User: How does this 66-residue minibinder sit on its target, an EthD family reductase from Chloroflexota?

Target: MHKLIILFDRPVDAAGFASGWQTFLRLAEQMPGLRRESVSLIEDALYVGSGPRPYKIHEFYFDDRAALDAALASAAGQQAGEWLHQFADGKFVLLIAPHQEATEKEFKKTVTQKKKARARSA

Starting binder: ESVLLRLIEALTARGIQILNFVKFYDDDGEAYGYLIVRVNDREVVVYVDKKDDDVDEKVKYVLSFQ

Computed backbone of the complex, before any changes:
Amino acid sequence: MHKLIILFDRPVDAAGFASGWQTFLRLAEQMPGLRRESVSLIEDALYVGSGPRPYKIHEFYFDDRAALDAALASAAGQQAGEWLHQFADGKFVLLIAPHQEATEKEFKKTVTQKKKARARSA
Amino acid sequence: ESVLLRLIEALTARGIQILNFVKFYDDDGEAYGYLIVRVNDREVVVYVDKKDDDVDEKVKYVLSFQ
């Protein structure tokens, strides 16, 4: 799998962020090929250098890099991205990374046959 | 809108803090998953299956912890 990661900076206006982020959720869920979303409100930041304080992590998962790229290029992805830049006022980091996971059962099966991507139920 | 998104919206409108959620999308684009919210000093987990359609029932469950 491949994932798109948004690390949001702590907003100045929490209510304005919450409203804009709800609209973002509606737009982003329309992206083609989306397999999983994961959102975490950051409880504690144990170390922050001279950079902005982190607030929220929002992750989008796709089958592979081509599916991720196609989602970003789609009408839904473009609309969600335009709104993201507007409501968050550039106060975020947008990252792409590979993501691979396996259950113990999938791991044992892969060792005897061949490796497979993890199923969606975790 | 997915049922899970409608639930997030309804709880947020009531001032309930969303701590975490995970949404899974099947091959038909149908979403299911769970969210974790804070109600007073408790973390409440709410599961939403693909066949769930009653957002109000889920909201009532969360509010029962107030």
């Amino acid at each position: 799998m491949h994932k798109l990661i948004i690390l949001f900076d702590r907003p100045v206006d929490a209510a304005g962020f919450a409203s804009g982020w709800q609209t973002f959720l509606r737009l982003a869920e329309q992206m083609p090929g989306l397999r999983r979303e994961s959102v975490s409100l950051i409880e504690d930041a144990l170390y922050v250098g001279s950079g902005p304080r982190p607030y929220k992590i929002h992750e989008f998962y796709f089958d592979d890099r081509a599916a991720l790229d196609a989602a970003l290029a789609s009408a839904a992805g473009q609309q969600a991205g335009e709104w993201l830049h507007q409501f968050a006022d550039g106060k975020f980091v947008l990252l792409i990374a590979p993501h691979q996971e396996a259950t113990e059962k999938e791991f044992k099966k892969t060792v005897t046959q061949k490796k497979k991507a993890r199923a969606r139920s975790a | 809108e997915s049922v899970l998104l409608r639930l997030i919206e309804a709880l947020t409108a009531r001032g309930i803090q969303i701590l975490n959620f995970v949404k899974f999308y099947d091959d038909d684009g149908e979403a299911y998953g769970y969210l974790i919210v804070r109600v007073n000093d408790r973390e409440v987990v709410v599961y939403v299956d693909k066949k769930d359609d009653d957002v109000d029932e889920k909201v009532k469950y969360v509010l029962s912890f107030q």

Model: Its first strand pairs with a target strand: binder Leu19, Phe21, Lys23 and Tyr25 form backbone hydrogen bonds with target Leu41, Val39, Glu37 and Arg35, respectively. Its N-terminus and first helix lie against the target helix bearing Gln22, Leu25, Arg26 and Glu29.

All structures and outcomes here are computed, not measured. Each mutant is made from and compared with the reference, the best design so far.

User: What does Thr12Glu/Gln17Tyr do to the binder?

Model: It comes out level in the prediction. Binder Glu12 hydrogen-bonds to target Gln22, where threonine rested. Binder Tyr17 gives up glutamine's contact with target Leu41 and only grazes target Ala18. Neither edit is kept.

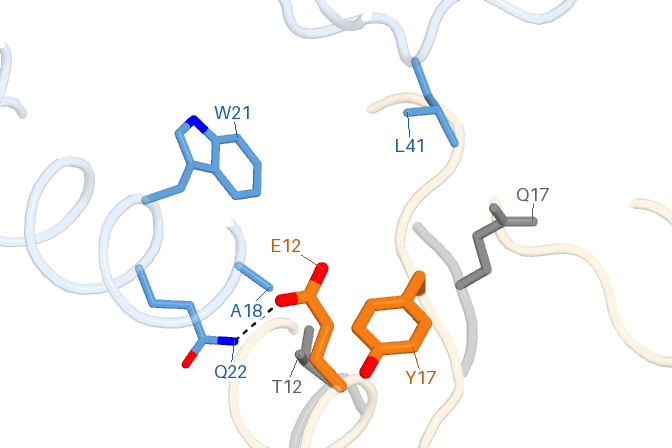
Thr12Glu/Gln17Tyr near target Ala18, Gln22 and Leu41, with old side chains gray, new ones orange and target residues blue. The close-ups each come from a single predicted structure, whose polar contacts are dashed; some don't hold up in repeat predictions, and the text doesn't count them.

User: And Glu1Tyr/Asn20Ile?

Model: This mutant falls far behind. Binder Tyr1 still lies against target Arg26 but cannot form glutamate's salt bridge. Binder Ile20 loses asparagine's hydrogen bonds to target Ser40 and the Val39 backbone. Those polar losses may explain the drop, though neither edit is isolated.

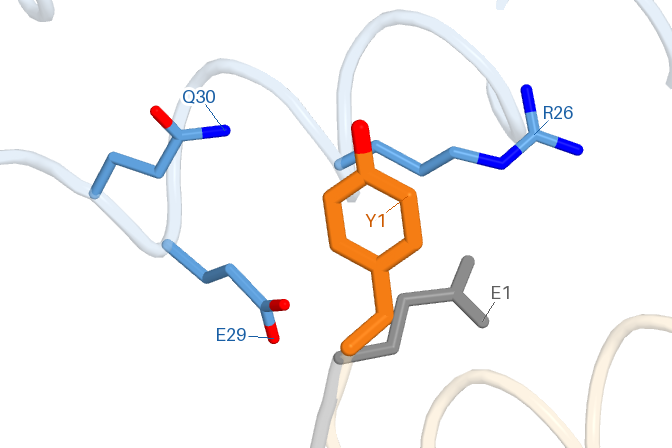
Glu1Tyr beside target Arg26, Glu29 and Gln30.

User: What about Leu5Gln?

Model: The prediction puts it behind. Leucine in the binder helix nestles against target Leu25 and Arg26, whereas glutamine only brushes them, and binder Ser2 loses its hydrogen bonds to target Glu29. A nonpolar side chain probably helps seat this end of the helix.

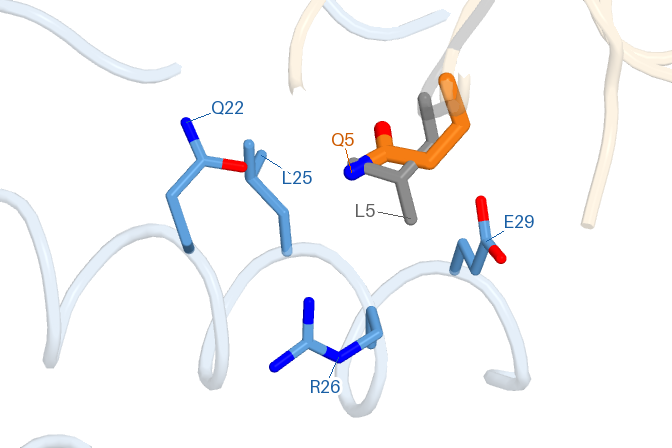
Leu5Gln with target Gln22, Leu25, Arg26 and Glu29.

User: How does Glu9Met/Phe21Lys fare?

Model: It comes out far behind, and the binder cannot be placed reliably. In the reference, binder Glu9 forms a salt bridge with target Arg26, and binder Phe21 sits among target Trp21, Leu25 and Val39. Putting a charge into that hydrophobic patch is a plausible cause, but the pairing leaves this uncertain.

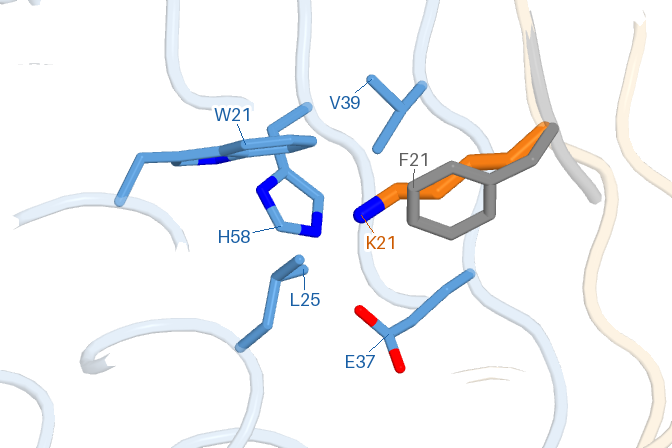
Phe21Lys laid onto the reference pose, near target Trp21, Leu25 and Val39.

User: And Val22Thr/Lys23Ile?

Model: It roughly ties with the reference. Binder Thr22 touches target Arg36 as valine did. Binder Ile23 retains backbone pairing with target Glu37 but loses lysine's salt bridges to target Glu29 and Glu37, which therefore look dispensable here.

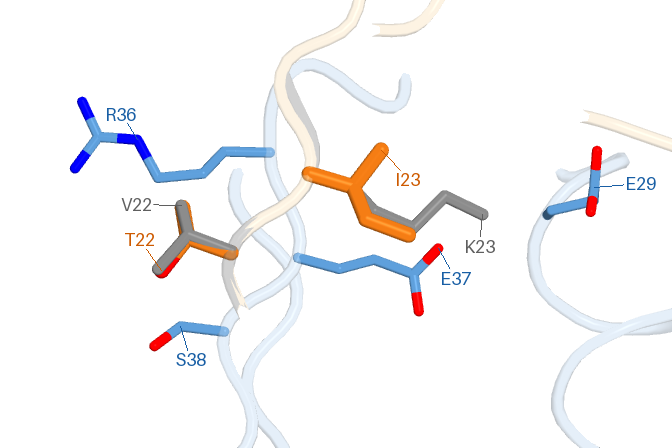
Val22Thr/Lys23Ile with target Glu29, Arg36, Glu37 and Ser38.

User: What happens with Glu1Met/Asp27Glu?

Model: The prediction hardly moves. Binder Met1 stays against target Arg26 without a salt bridge, and the longer binder Glu27 loses aspartate's bridge to target Arg35. Neither loop charge pair seems essential.

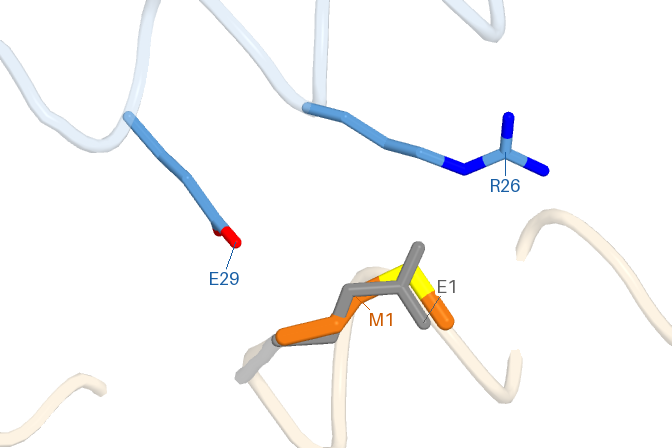
Glu1Met beside target Arg26 and Glu29.

User: And Ile18Trp/Phe21Ser?

Model: This one lands far behind. Binder Ser21 preserves backbone pairing with target Val39 but loses the ring's packing against target Trp21, Leu25 and Val39. Binder residue 18, previously skimming target Leu41, now reaches target Trp21 and Val39. The tryptophan may be a poor substitute for the missing ring, or may do harm itself.

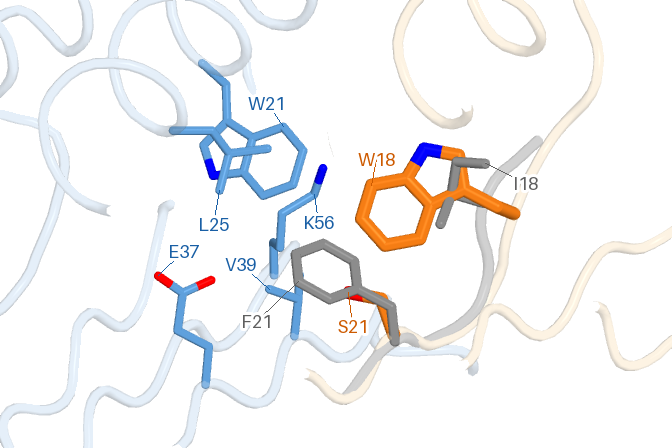
Ile18Trp/Phe21Ser near target Trp21, Leu25 and Val39.

User: What does Leu19Ile do?

Model: It comes out even. Either binder residue pairs with target Leu41 through the backbone, so side-chain branching apparently matters little.

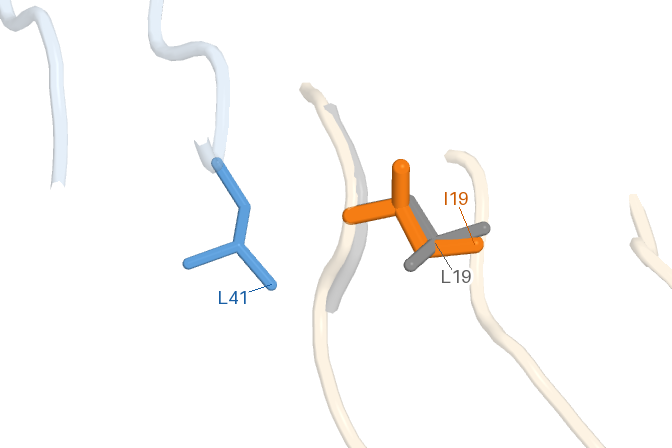
Leu19Ile beside target Leu41.

User: And Glu1Gln?

Model: There is little predicted change. Binder Gln1 loses the salt bridge to target Arg26 and makes only glancing contact, suggesting that the terminal glutamate's charge is optional.

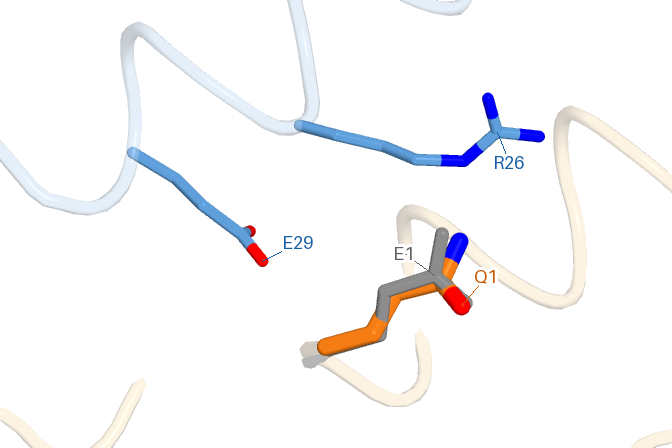
Glu1Gln near target Arg26 and Glu29.

User: How about Leu5Glu/Asp26Gln?

Model: The mutant trails far behind. Binder Glu5 abandons leucine's packing against target Leu25 and Arg26 and brings a negative charge near target Glu29, to which binder Ser2 no longer hydrogen-bonds. Binder Gln26 loses only a faint contact with target Arg35. Given Leu5Gln, position 5 is the likelier cause, perhaps with repulsion adding to the lost packing.

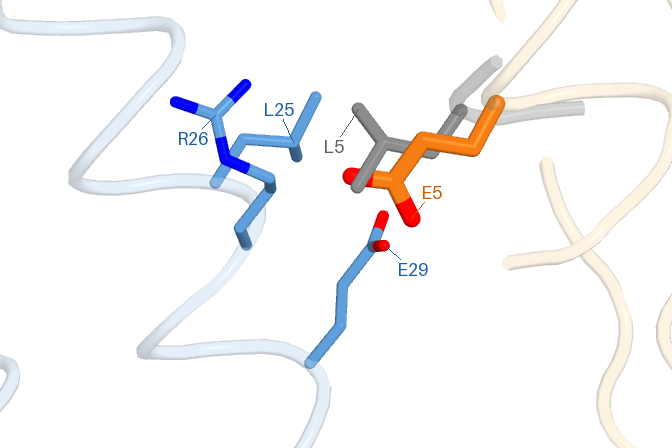
Leu5Glu with target Leu25, Arg26 and Glu29.

User: And Gln17Ala?

Model: It keeps pace with the reference. Shortening this binder loop residue removes its contact with target Leu41, which seems to contribute little.

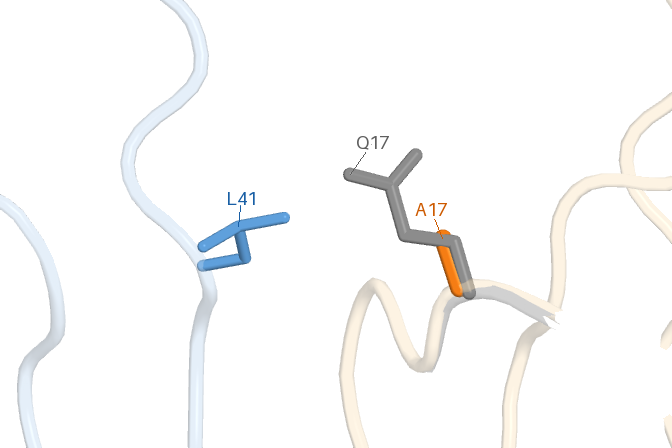
Gln17Ala near target Leu41.

User: What about Ile8Leu/Glu9Lys?

Model: The predicted result is a draw. Binder Leu8 settles against target Trp21 and Leu25, where isoleucine scarcely reached the latter. Binder Lys9 trades the salt bridge with target Arg26 for contact with target Gln22. Gains and losses may cancel, or both may be small.

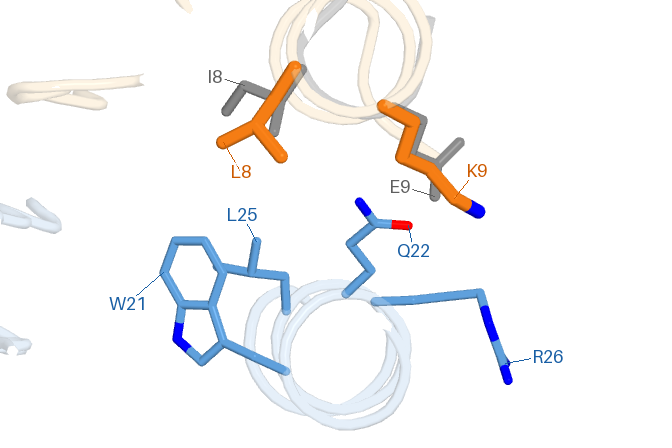
Ile8Leu/Glu9Lys with target Trp21, Gln22, Leu25 and Arg26.

User: And Asp26Ser?

Model: It comes out level, so the starting design remains the reference. Binder Asp26 only brushes target Arg35, and serine has no stable contact. This tolerance supports attributing the Leu5Glu/Asp26Gln drop mainly to position 5.

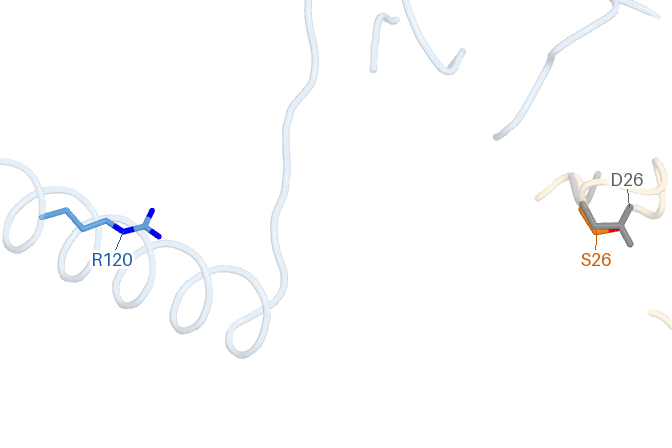
Asp26Ser with target Arg120.

User: What does Val22Glu do?

Model: It comes out ahead in the prediction and becomes the reference. Valine simply leaned on target Arg36, while binder Glu22 forms a salt bridge with it and both touches and hydrogen-bonds to target Ser38. A carboxylate appears to suit this basic, polar stretch, even though binder Glu43 now approaches the target's like-charged Glu43.

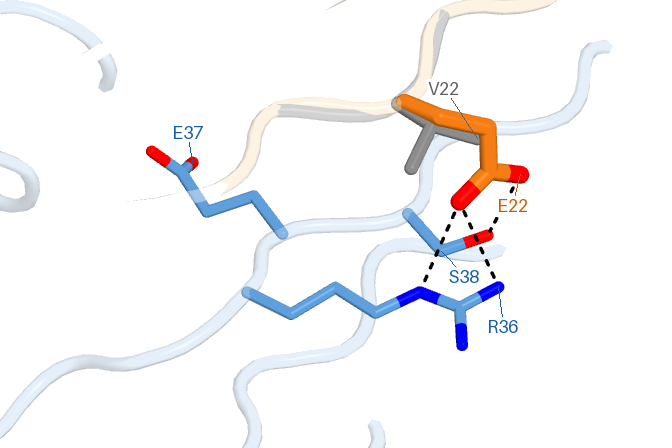
Val22Glu beside target Arg36, Glu37 and Ser38.

User: And Leu19Lys?

Model: It ties with the new reference and is not kept. Binder Lys19 maintains backbone pairing with target Leu41 and adds packing and a salt bridge with target Glu43. The contacts do not explain why this brings no gain.

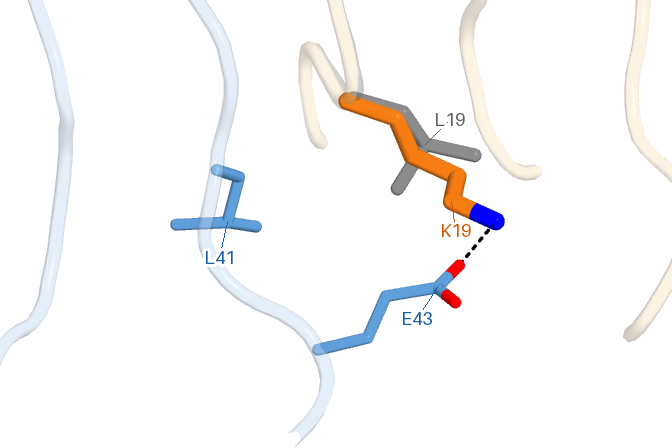
Leu19Lys near target Leu41 and Glu43.

User: How does Glu9Ile/Phe21Met fare?

Model: The prediction places it ahead, and both edits join Val22Glu in the reference. Binder Ile9 rests against target Gln22 instead of bridging to target Arg26. Binder Met21 retains backbone pairing and packing with target Val39, leaving target Trp21 and Leu25 for Glu37. Meanwhile, binder Ile8 closes onto target Leu25, and binder Asn20 loses its hydrogen bond to target Ser40. A flexible but still hydrophobic methionine may let the helix settle differently, though neither edit can take the credit alone.

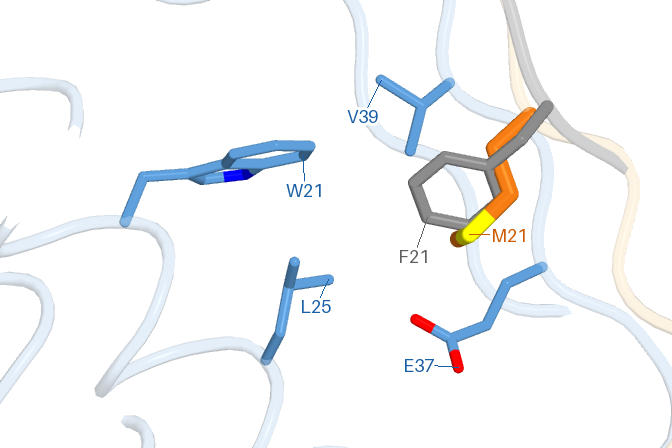
Phe21Met with target Trp21, Leu25, Glu37 and Val39.

User: And Asn20Ser?

Model: It comes out about even, leaving the reference unchanged. Binder Ser20 loses the hydrogen bond to target Val39's backbone and only skims target Val39 and Ser40. That bond looks optional here, so the Glu1Tyr/Asn20Ile drop may involve more than lost hydrogen bonding.

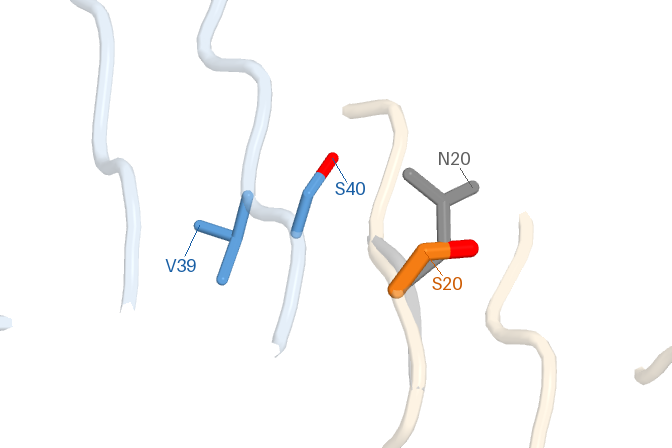
Asn20Ser beside target Val39 and Ser40.

User: Which design is best overall?

Model: Glu9Ile/Phe21Met/Val22Glu comes out far ahead of the start, with a confidently predicted interface.

Final binder: ESVLLRLIIALTARGIQILNMEKFYDDDGEAYGYLIVRVNDREVVVYVDKKDDDVDEKVKYVLSFQ

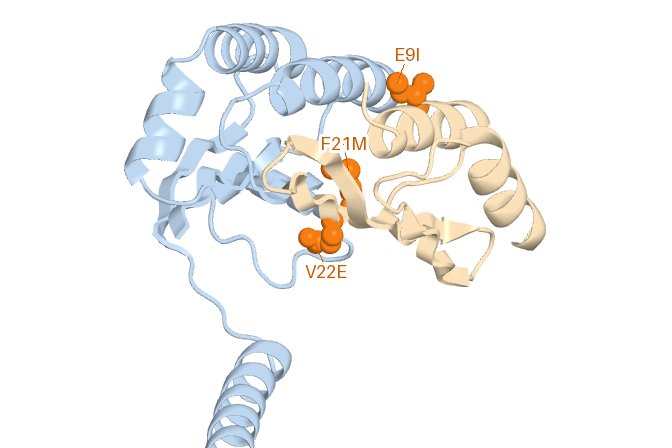
The final complex, target pale blue and binder pale orange, with the Glu9Ile/Phe21Met/Val22Glu side chains as orange spheres.

User: What does this target want from a binder?

Model: The predictions favor a binder strand paired through the backbone at positions 19, 21, 23 and 25, beside a helix presenting nonpolar side chains. They favor leucine at binder position 5 against target Leu25 and Arg26, a sizeable hydrophobic residue at 21 against target Val39, and glutamate at 22 facing target Arg36 and Ser38. Methionine at 21 together with isoleucine at 9 is the best pairing tried.

Binder positions 17, 19 and 26 tolerate change, and several salt bridges appear optional. The predictions argue against polar or charged side chains at binder position 5 and, on evidence from paired edits only, against lysine or serine at 21 and possibly isoleucine at 20.